Mutating a Nanobody Against an Antibiotic Biosynthesis Monooxygenase

The target was an antibiotic biosynthesis monooxygenase from Alphaproteobacteria. Its site combined a helical surface with neighbouring strands and loops, offering both charged and hydrophobic side chains. All structures and binding outcomes described here were computed, and none was measured.

Target sequence: MKRRGRRRARPLGRNRGGTGMLYLVATLKTVTGERAAVVAAARPCIEATRQEPGCLRYDLFESVTDPDLLTFIEAWEDEAALARHGTMPHVLAWRAASAPHRTTTQLEIIFPDRVEVR

Starting nanobody sequence: QVQLQESGGGLVQAGGSLRLSCAASGTTLSYRSAGWYRQAPGKERELVAGILTDGSTIYADSVKGRFTISRDNAKNTVYLQMNSLKPEDTAVYYCAVGYHGDLYDTSWGPYWGQGTQVTVSS

Predicted complex (target, then binder):
């Protein structure tokens, strides 16, 4: 009989095409003058997301040089955790609340081969 | 590079059936949500059916009971079985792959197929 749980969580930097830790960079432009409103709409999503199992990092950053630019930087234990995140009511509420205030969006999904932390 | 290849469209009589297929490459569907959208001439693209990683499904009211979305993770393929077709179902059908929120808000750019035409004649 095959053993259940054949793999333990692997350390960062081990990926040979399998599942593992990943990053997201979600960048959006806001309607001119509306960045603060978008930040306010994001706060409940940030707080709730940090409580999700498998969320390693989740925060929103304002560009210091472009007053209409925001970036989420996220880290997830595995792609399954990210997939569950996409189903959460706080994520859906954030997408709905921000939609009239954003103009362009871009999502980068990063599957690293290795990450060194010093 | 993620690619989606739709197939199975065509001309069919009202009351007939078609099965659409969407084969994905460059990603695995097991971690993604997938959906079928349609766009009739002069109308906006609308979500027809979606399937999540846990197998749960959603349907537009206009197709409930007639259409069934499914997936075969071994073949990396999503299907739309369309039964009891009506002339109102005539549209280009698009496959999309992303995460759950992308089924409701496509502004973050799910991957899209090129579309397959479905034409239902009376």
């Amino acid at each position: 009989m095959k053993r259940r749980g054949r793999r333990r969580a692997r350390p960062l930097g081990r990926n040979r095409g399998g599942t593992g830790m990943l990053y997201l960079v979600a960048t959006l432009k806001t309607v001119t003058g509306e960045r603060a409103a978008v930040v306010a709409a994001a706060r409940p999503c940030i707080e709730a997301t940090r409580q999700e199992p498998g969320c390693l990092r989740y925060d929103l950053f304002e560009s210091v040089t472009d007053p209409d630019l925001l970036t989420f930087i996220e880290a997830w234990e595995d792609e399954a955790a990210l997939a569950r995140h996409g189903t959460m009511p706080h994520v859906l509420a954030w997408r709905a609340a921000s939609a009239p205030h954003r103009t362009t969006t871009q999502l980068e999904i990063i599957f690293p081969d290795r990450v060194e932390v010093r | 590079q993620v690619q989606l290849q739709e197939s199975g469209g065509g001309l069919v009589q009202a009351g007939g059936s078609l099965r659409l297929s969407c084969a994905a490459s460059g990603t695995t569907l097991s971690y993604r949500s997938a959906g079928w959208y349609r766009q009739a001439p002069g109308k906006e693209r609308e979500l027809v059916a979606g399937i999540l990683t846990d197998g749960s499904t959603i349907y537009a009211d206009s197709v409930k009971g007639r259409f069934t979305i499914s997936r075969d993770n071994a073949k990396n393929t999503v299907y739309l079985q369309m039964n009891s077709l009506k002339p109102e179902d005539t549209a280009v059908y698009y496959c999309a792959v992303g995460y759950h929120g992308d089924l409701y808000d496509t502004s973050w750019g799910p991957y899209w197929g090129q579309g397959t035409q479905v034409t239902v004649s009376s």

Residues are numbered sequentially along each chain, without an antibody numbering scheme. The nanobody engaged the target through CDR1 (Tyr31 and Arg32) and CDR3 (Tyr99 through Trp108). Each step mutated the baseline, meaning the best design so far, which was initially the starting nanobody.

Step 1. The variant carrying H100W, G101S and Y104H in CDR3 was predicted to have impaired binding. His100 had rested against target Gly86, Thr87 and Leu92, whereas the bulkier tryptophan only grazed the target. Ser101 gained a hydrogen bond to the target's Gly86 backbone, and position 104 made no steady contact before or after. Elsewhere, binder Asp102 lost its salt bridge to target Arg95, a loss that may have helped outweigh the gains.

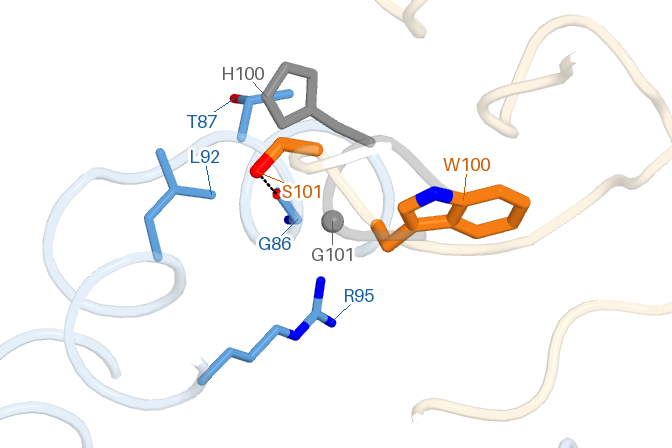
G101S and H100W near target Gly86, Thr87, Leu92 and Arg95, with old side chains gray, new ones orange and target residues blue. In every panel, a dashed line is a polar contact in that particular model; a bond that most other predictions lack is treated as absent in the text.

Step 2. With R32M, Y99N and D105E, computed affinity trailed the baseline's by a wide margin, and the variant could not be placed reliably on the target. Binder Arg32 had formed a salt bridge with target Glu79, which neutral methionine cannot do. Tyr99 had hydrogen-bonded to that same glutamate, so its partners were altered together. D105E kept the charge facing target Arg95 and Arg102 but lengthened its reach.

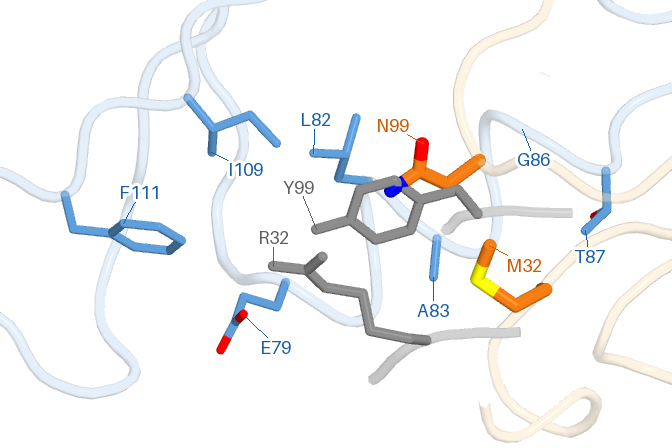
Y99N and R32M near target Glu79, Leu82, Ala83 and Ile109.

Step 3. Where G101E and W108F were made, predicted affinity fell sharply and the binding geometry became uncertain. Binder Trp108 had lain against target Ala26, Leu28, Arg95, Arg102, Thr105 and Gln106, a surface that a smaller ring would probably cover less well. Glutamate also added bulk and charge where glycine had skimmed the target helix.

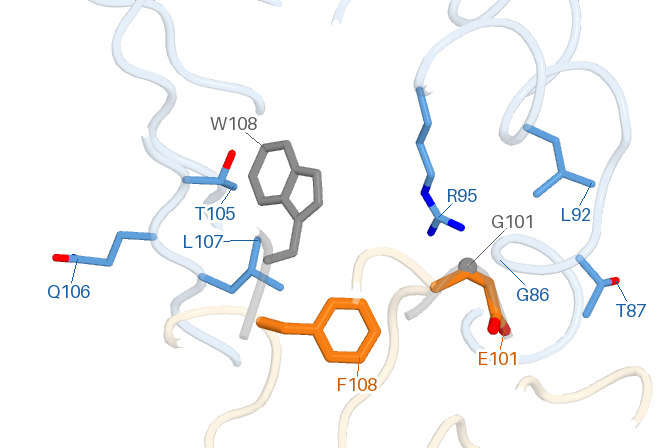
W108F and G101E near target Gly86, Arg95, Thr105 and Gln106.

Step 4. Engineered into the baseline, D102I and D105Y greatly loosened modelled binding, leaving no dependable pose. Binder Asp102 had paired with target Arg95, and binder Asp105 with target Arg95 and Arg102. Removing both carboxylates plausibly left this positive patch without charge partners.

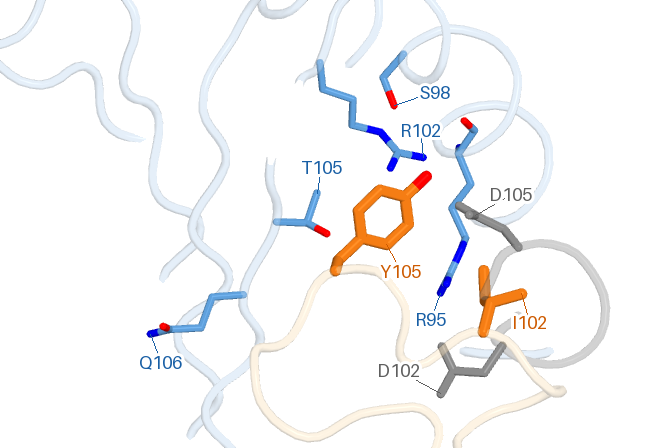
D105Y and D102I overlaid on the baseline pose, near target Arg95 and Arg102.

Step 5. Swapping in D102N and W108F gave a much weaker predicted binder with no clear placement. Asparagine resembles aspartate in shape but lacks the charge for a salt bridge to target Arg95. Because W108F had also appeared in step 3, suspicion fell on the smaller ring, although neither step isolated it.

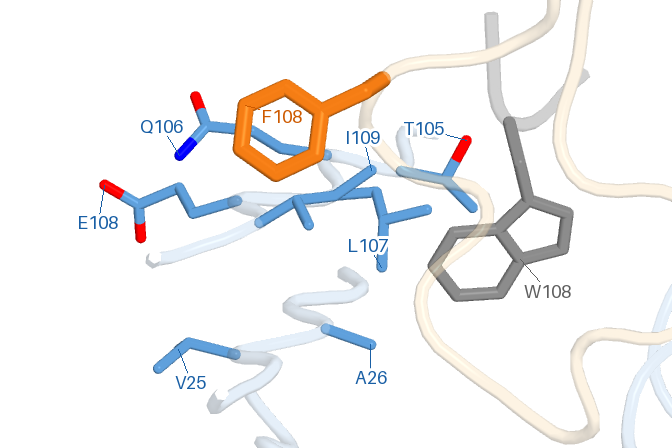
W108F overlaid on the baseline pose, near target Ala26, Thr105 and Gln106.

Step 6. For Y31F, H100A and W108I, the affinity prediction was a steep decline, with the complex poorly defined. Phenylalanine retained the ring with which binder Tyr31 had met target Glu79 and Ala80. The other mutations were more drastic: alanine removed the histidine ring from beside the target helix, and isoleucine could hardly reproduce tryptophan's broad, flat face.

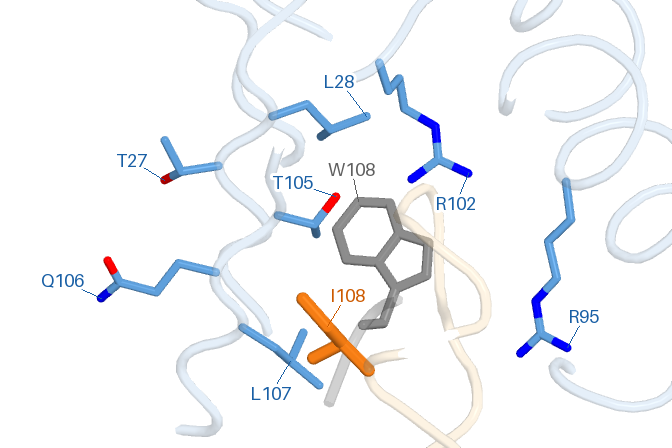
W108I near target Leu28, Arg95, Arg102 and Thr105.

Step 7. The Y99T, S107L and W108Q variant was severely impaired in predicted binding and found no convincing orientation. Binder Ser107 had hydrogen-bonded to target Arg102 and, through a backbone interaction, to Thr105. Leucine has no hydroxyl to offer, and the accompanying mutations replaced large aromatic side chains with smaller polar ones.

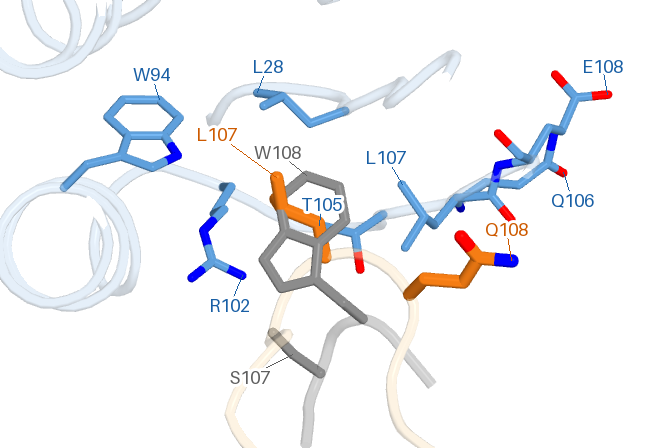
W108Q and S107L overlaid on the baseline pose, near target Leu28, Arg102 and Thr105.

Step 8. The affinity expected from Y99N and H100T lay far below the baseline's, and the pose was unresolved. Besides its hydrogen bond, binder Tyr99 had covered target Leu82, Ala83 and Ile109. Asparagine can form hydrogen bonds but was probably too short and polar for that hydrophobic surface.

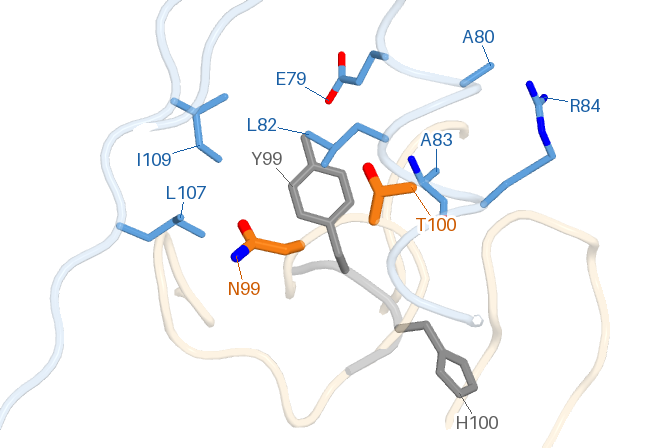
H100T and Y99N overlaid on the baseline pose, near target Glu79, Leu82 and Ala83.

Step 9. When H100T was paired with G101N, modelled affinity dropped heavily and no trustworthy complex emerged, even with binder Tyr99 intact. Threonine may have been too short to replace histidine against target Thr87, or asparagine may have crowded the helix near target Gly86.

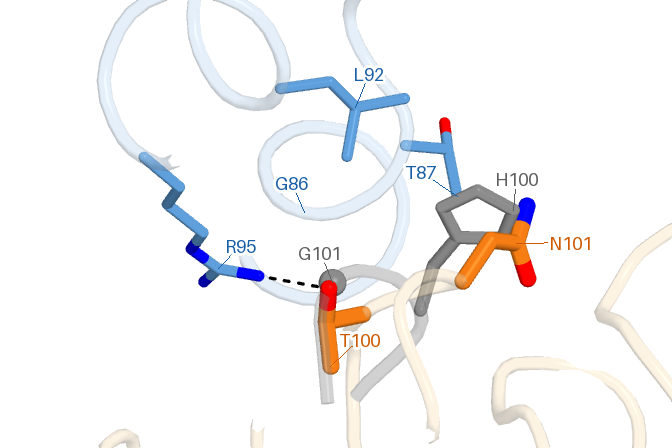
H100T and G101N near target Gly86, Thr87 and Leu92.

Step 10. Introducing Y99N and S107F markedly weakened predicted binding and left the nanobody's position in doubt. Phenylalanine put a large nonpolar ring where serine had bonded to target Arg102. Its own effect could not be separated from that of losing binder Tyr99.

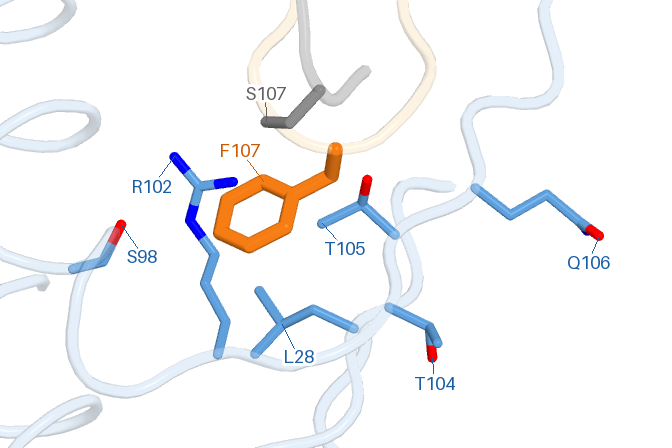
S107F overlaid on the baseline pose, near target Arg102 and Thr105.

Step 11. With L52T in CDR2 and G98I and H100S in CDR3, the nanobody ended up a far weaker binder in the model, without a settled pose. Neither Leu52 nor Gly98 had made steady target contact, so the contacts could not explain any effect there. Branched isoleucine might have distorted CDR3, while serine offered the target helix less surface than histidine.

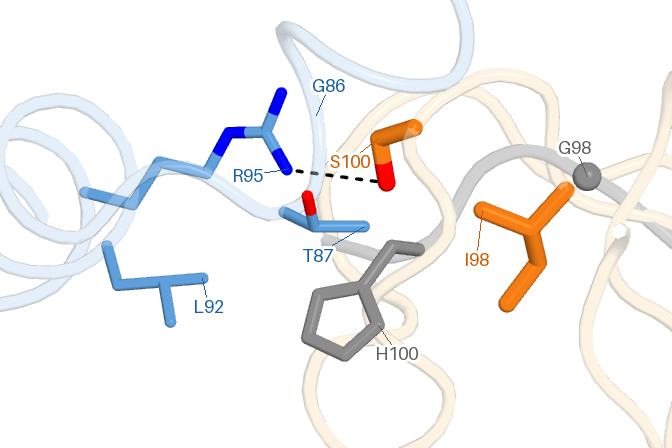
H100S and G98I near target Gly86, Thr87 and Leu92.

Step 12. The computed verdict on Y99L, H100S and G101D was a large decline, with no reliable docking arrangement. Leucine kept position 99 hydrophobic but could not supply tyrosine's hydroxyl to target Glu79. Aspartate at 101 would also have placed a charge near target Gly86 and Leu92.

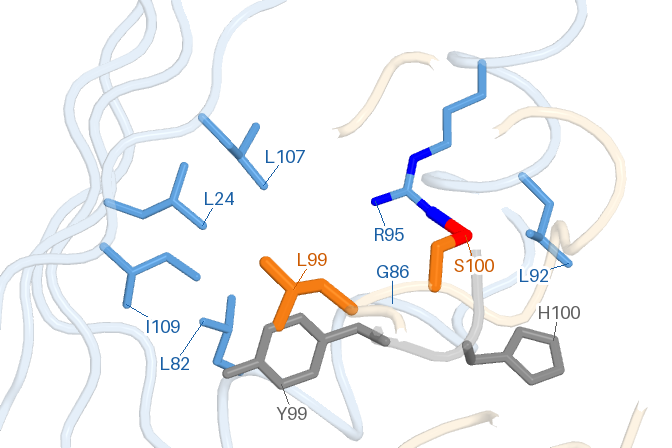
Y99L and H100S near target Leu82, Gly86, Leu92 and Ile109.

Step 13. The R32F, Y99L and G101D variant was predicted to bind much less well, and its orientation was again uncertain. Keeping binder His100 did not rescue the mutations shared with step 12, though R32F complicated the comparison. Neither phenylalanine nor leucine could provide the polar bonds that target Glu79 had received.

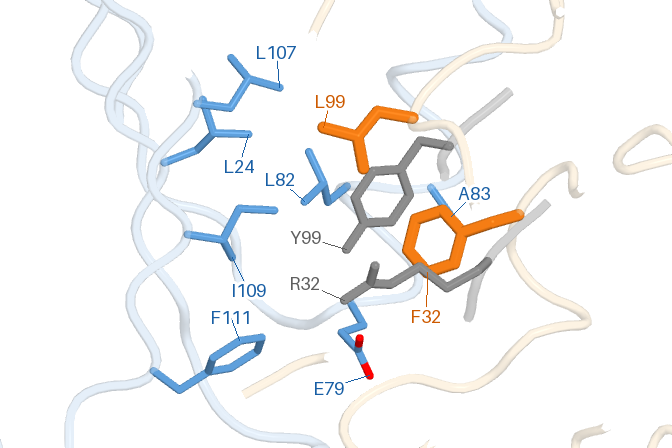
Y99L and R32F near target Glu79, Leu82 and Ala83.

Step 14. The predicted affinity conferred by T53I and G101A exceeded the baseline's. In CDR2, isoleucine only brushed target Ala83, as threonine had. Ala101, however, formed a main-chain hydrogen bond with the backbone of target Gly86, where glycine had made only glancing contact. Its methyl group may have steadied the loop without the demands of a larger polar side chain, although neither mutation was tested alone. Binder Trp108 gained contact with target Thr27, while Tyr99 lost contact with target Ile109. This variant became the baseline.

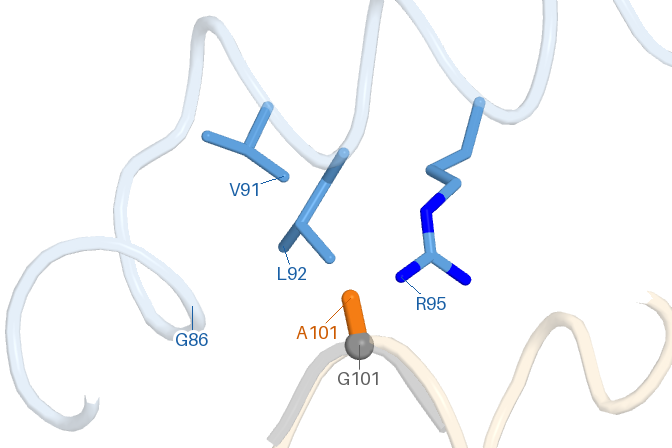
G101A near target Gly86, Val91, Leu92 and Arg95.

Step 15. Where Y99S, D102P and W108Y were made, expected affinity plunged from the new baseline, and no credible pose remained. Serine was probably too short to reach target Glu79, proline removed a charge partner of target Arg95, and tyrosine offered the target's strands a smaller ring than tryptophan.

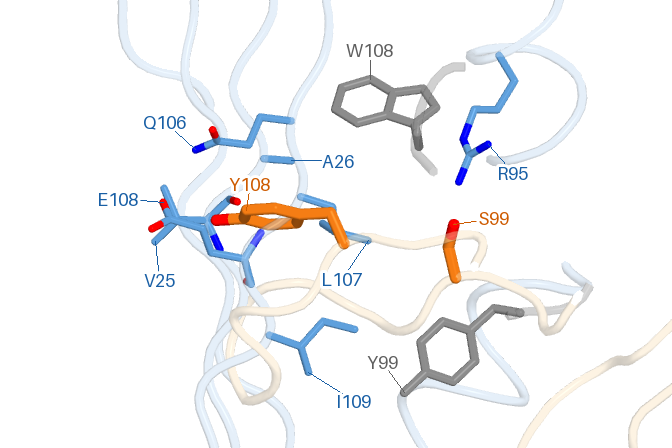
W108Y and Y99S overlaid on the baseline pose, near target Ala26, Arg95 and Ile109.

Step 16. Built into the baseline, Y99S and S107V substantially loosened computed binding, and the interface could not be defined. Serine gave up the ring that had covered target Leu82 and Ala83. Valine, though fairly small, lacked a hydroxyl for target Arg102.

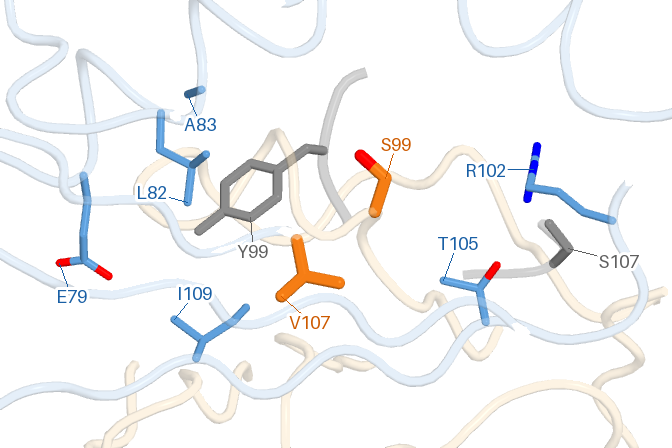
Y99S and S107V near target Glu79, Leu82, Ala83 and Arg102.

Step 17. Swapping in Y31L, I53F and H100Q produced a much stronger predicted binder. Leu31 preserved tyrosine's contacts with target Glu79 and Ala80, and Gln100 lay against target Thr87, as histidine had in the baseline. The clearest change was Phe53, whose ring settled on target Ala83, Arg84 and Thr87, where isoleucine had scarcely reached the helix. This added packing was a likely source of the gain, though no variant isolated it. All three mutations were kept.

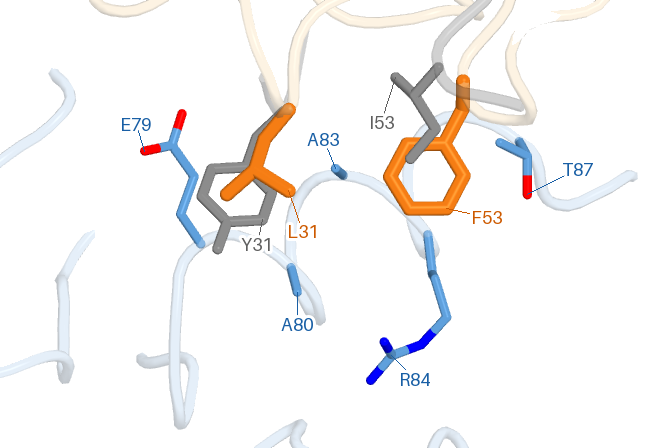
Y31L and I53F near target Glu79, Ala80, Ala83, Arg84 and Thr87.

The step 17 variant was the best design overall, with a confidently modelled interface and far better predicted binding than the start. Relative to the starting nanobody, it carried Y31L, T53F, H100Q and G101A.

Final nanobody sequence: QVQLQESGGGLVQAGGSLRLSCAASGTTLSLRSAGWYRQAPGKERELVAGILFDGSTIYADSVKGRFTISRDNAKNTVYLQMNSLKPEDTAVYYCAVGYQADLYDTSWGPYWGQGTQVTVSS

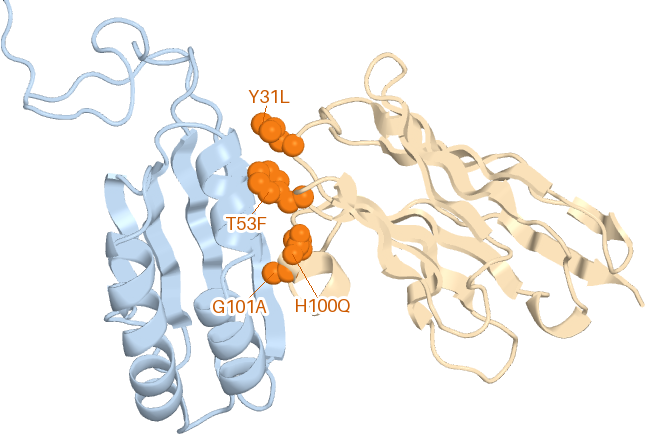
The final complex, with the target pale blue, the binder pale orange and side chains that differ from the start as orange spheres.

For this target, the predictions favored keeping a core of charged, polar and aromatic contacts. Binder Arg32 and Tyr99 supplied a positive charge and a hydroxyl-bearing ring for target Glu79 and its hydrophobic neighbours. Binder Asp102 and Asp105 answered the target's Arg95 and Arg102 with negative charge, Ser107 added hydrogen bonds, and Trp108 spread a large ring between the target's strands and arginines. Every variant that altered this core fared far worse, although mutations always came in groups, so individual requirements remained inferences.

Along the target helix, the predictions favored an aromatic ring at binder position 53, alanine at 101, leucine at 31 and a medium-length polar residue such as glutamine at 100. They argued against shrinking the core aromatics, removing the salt-bridging charges, making position 107 hydrophobic, placing tryptophan or a short side chain at 100, and putting polar or acidic side chains at 101.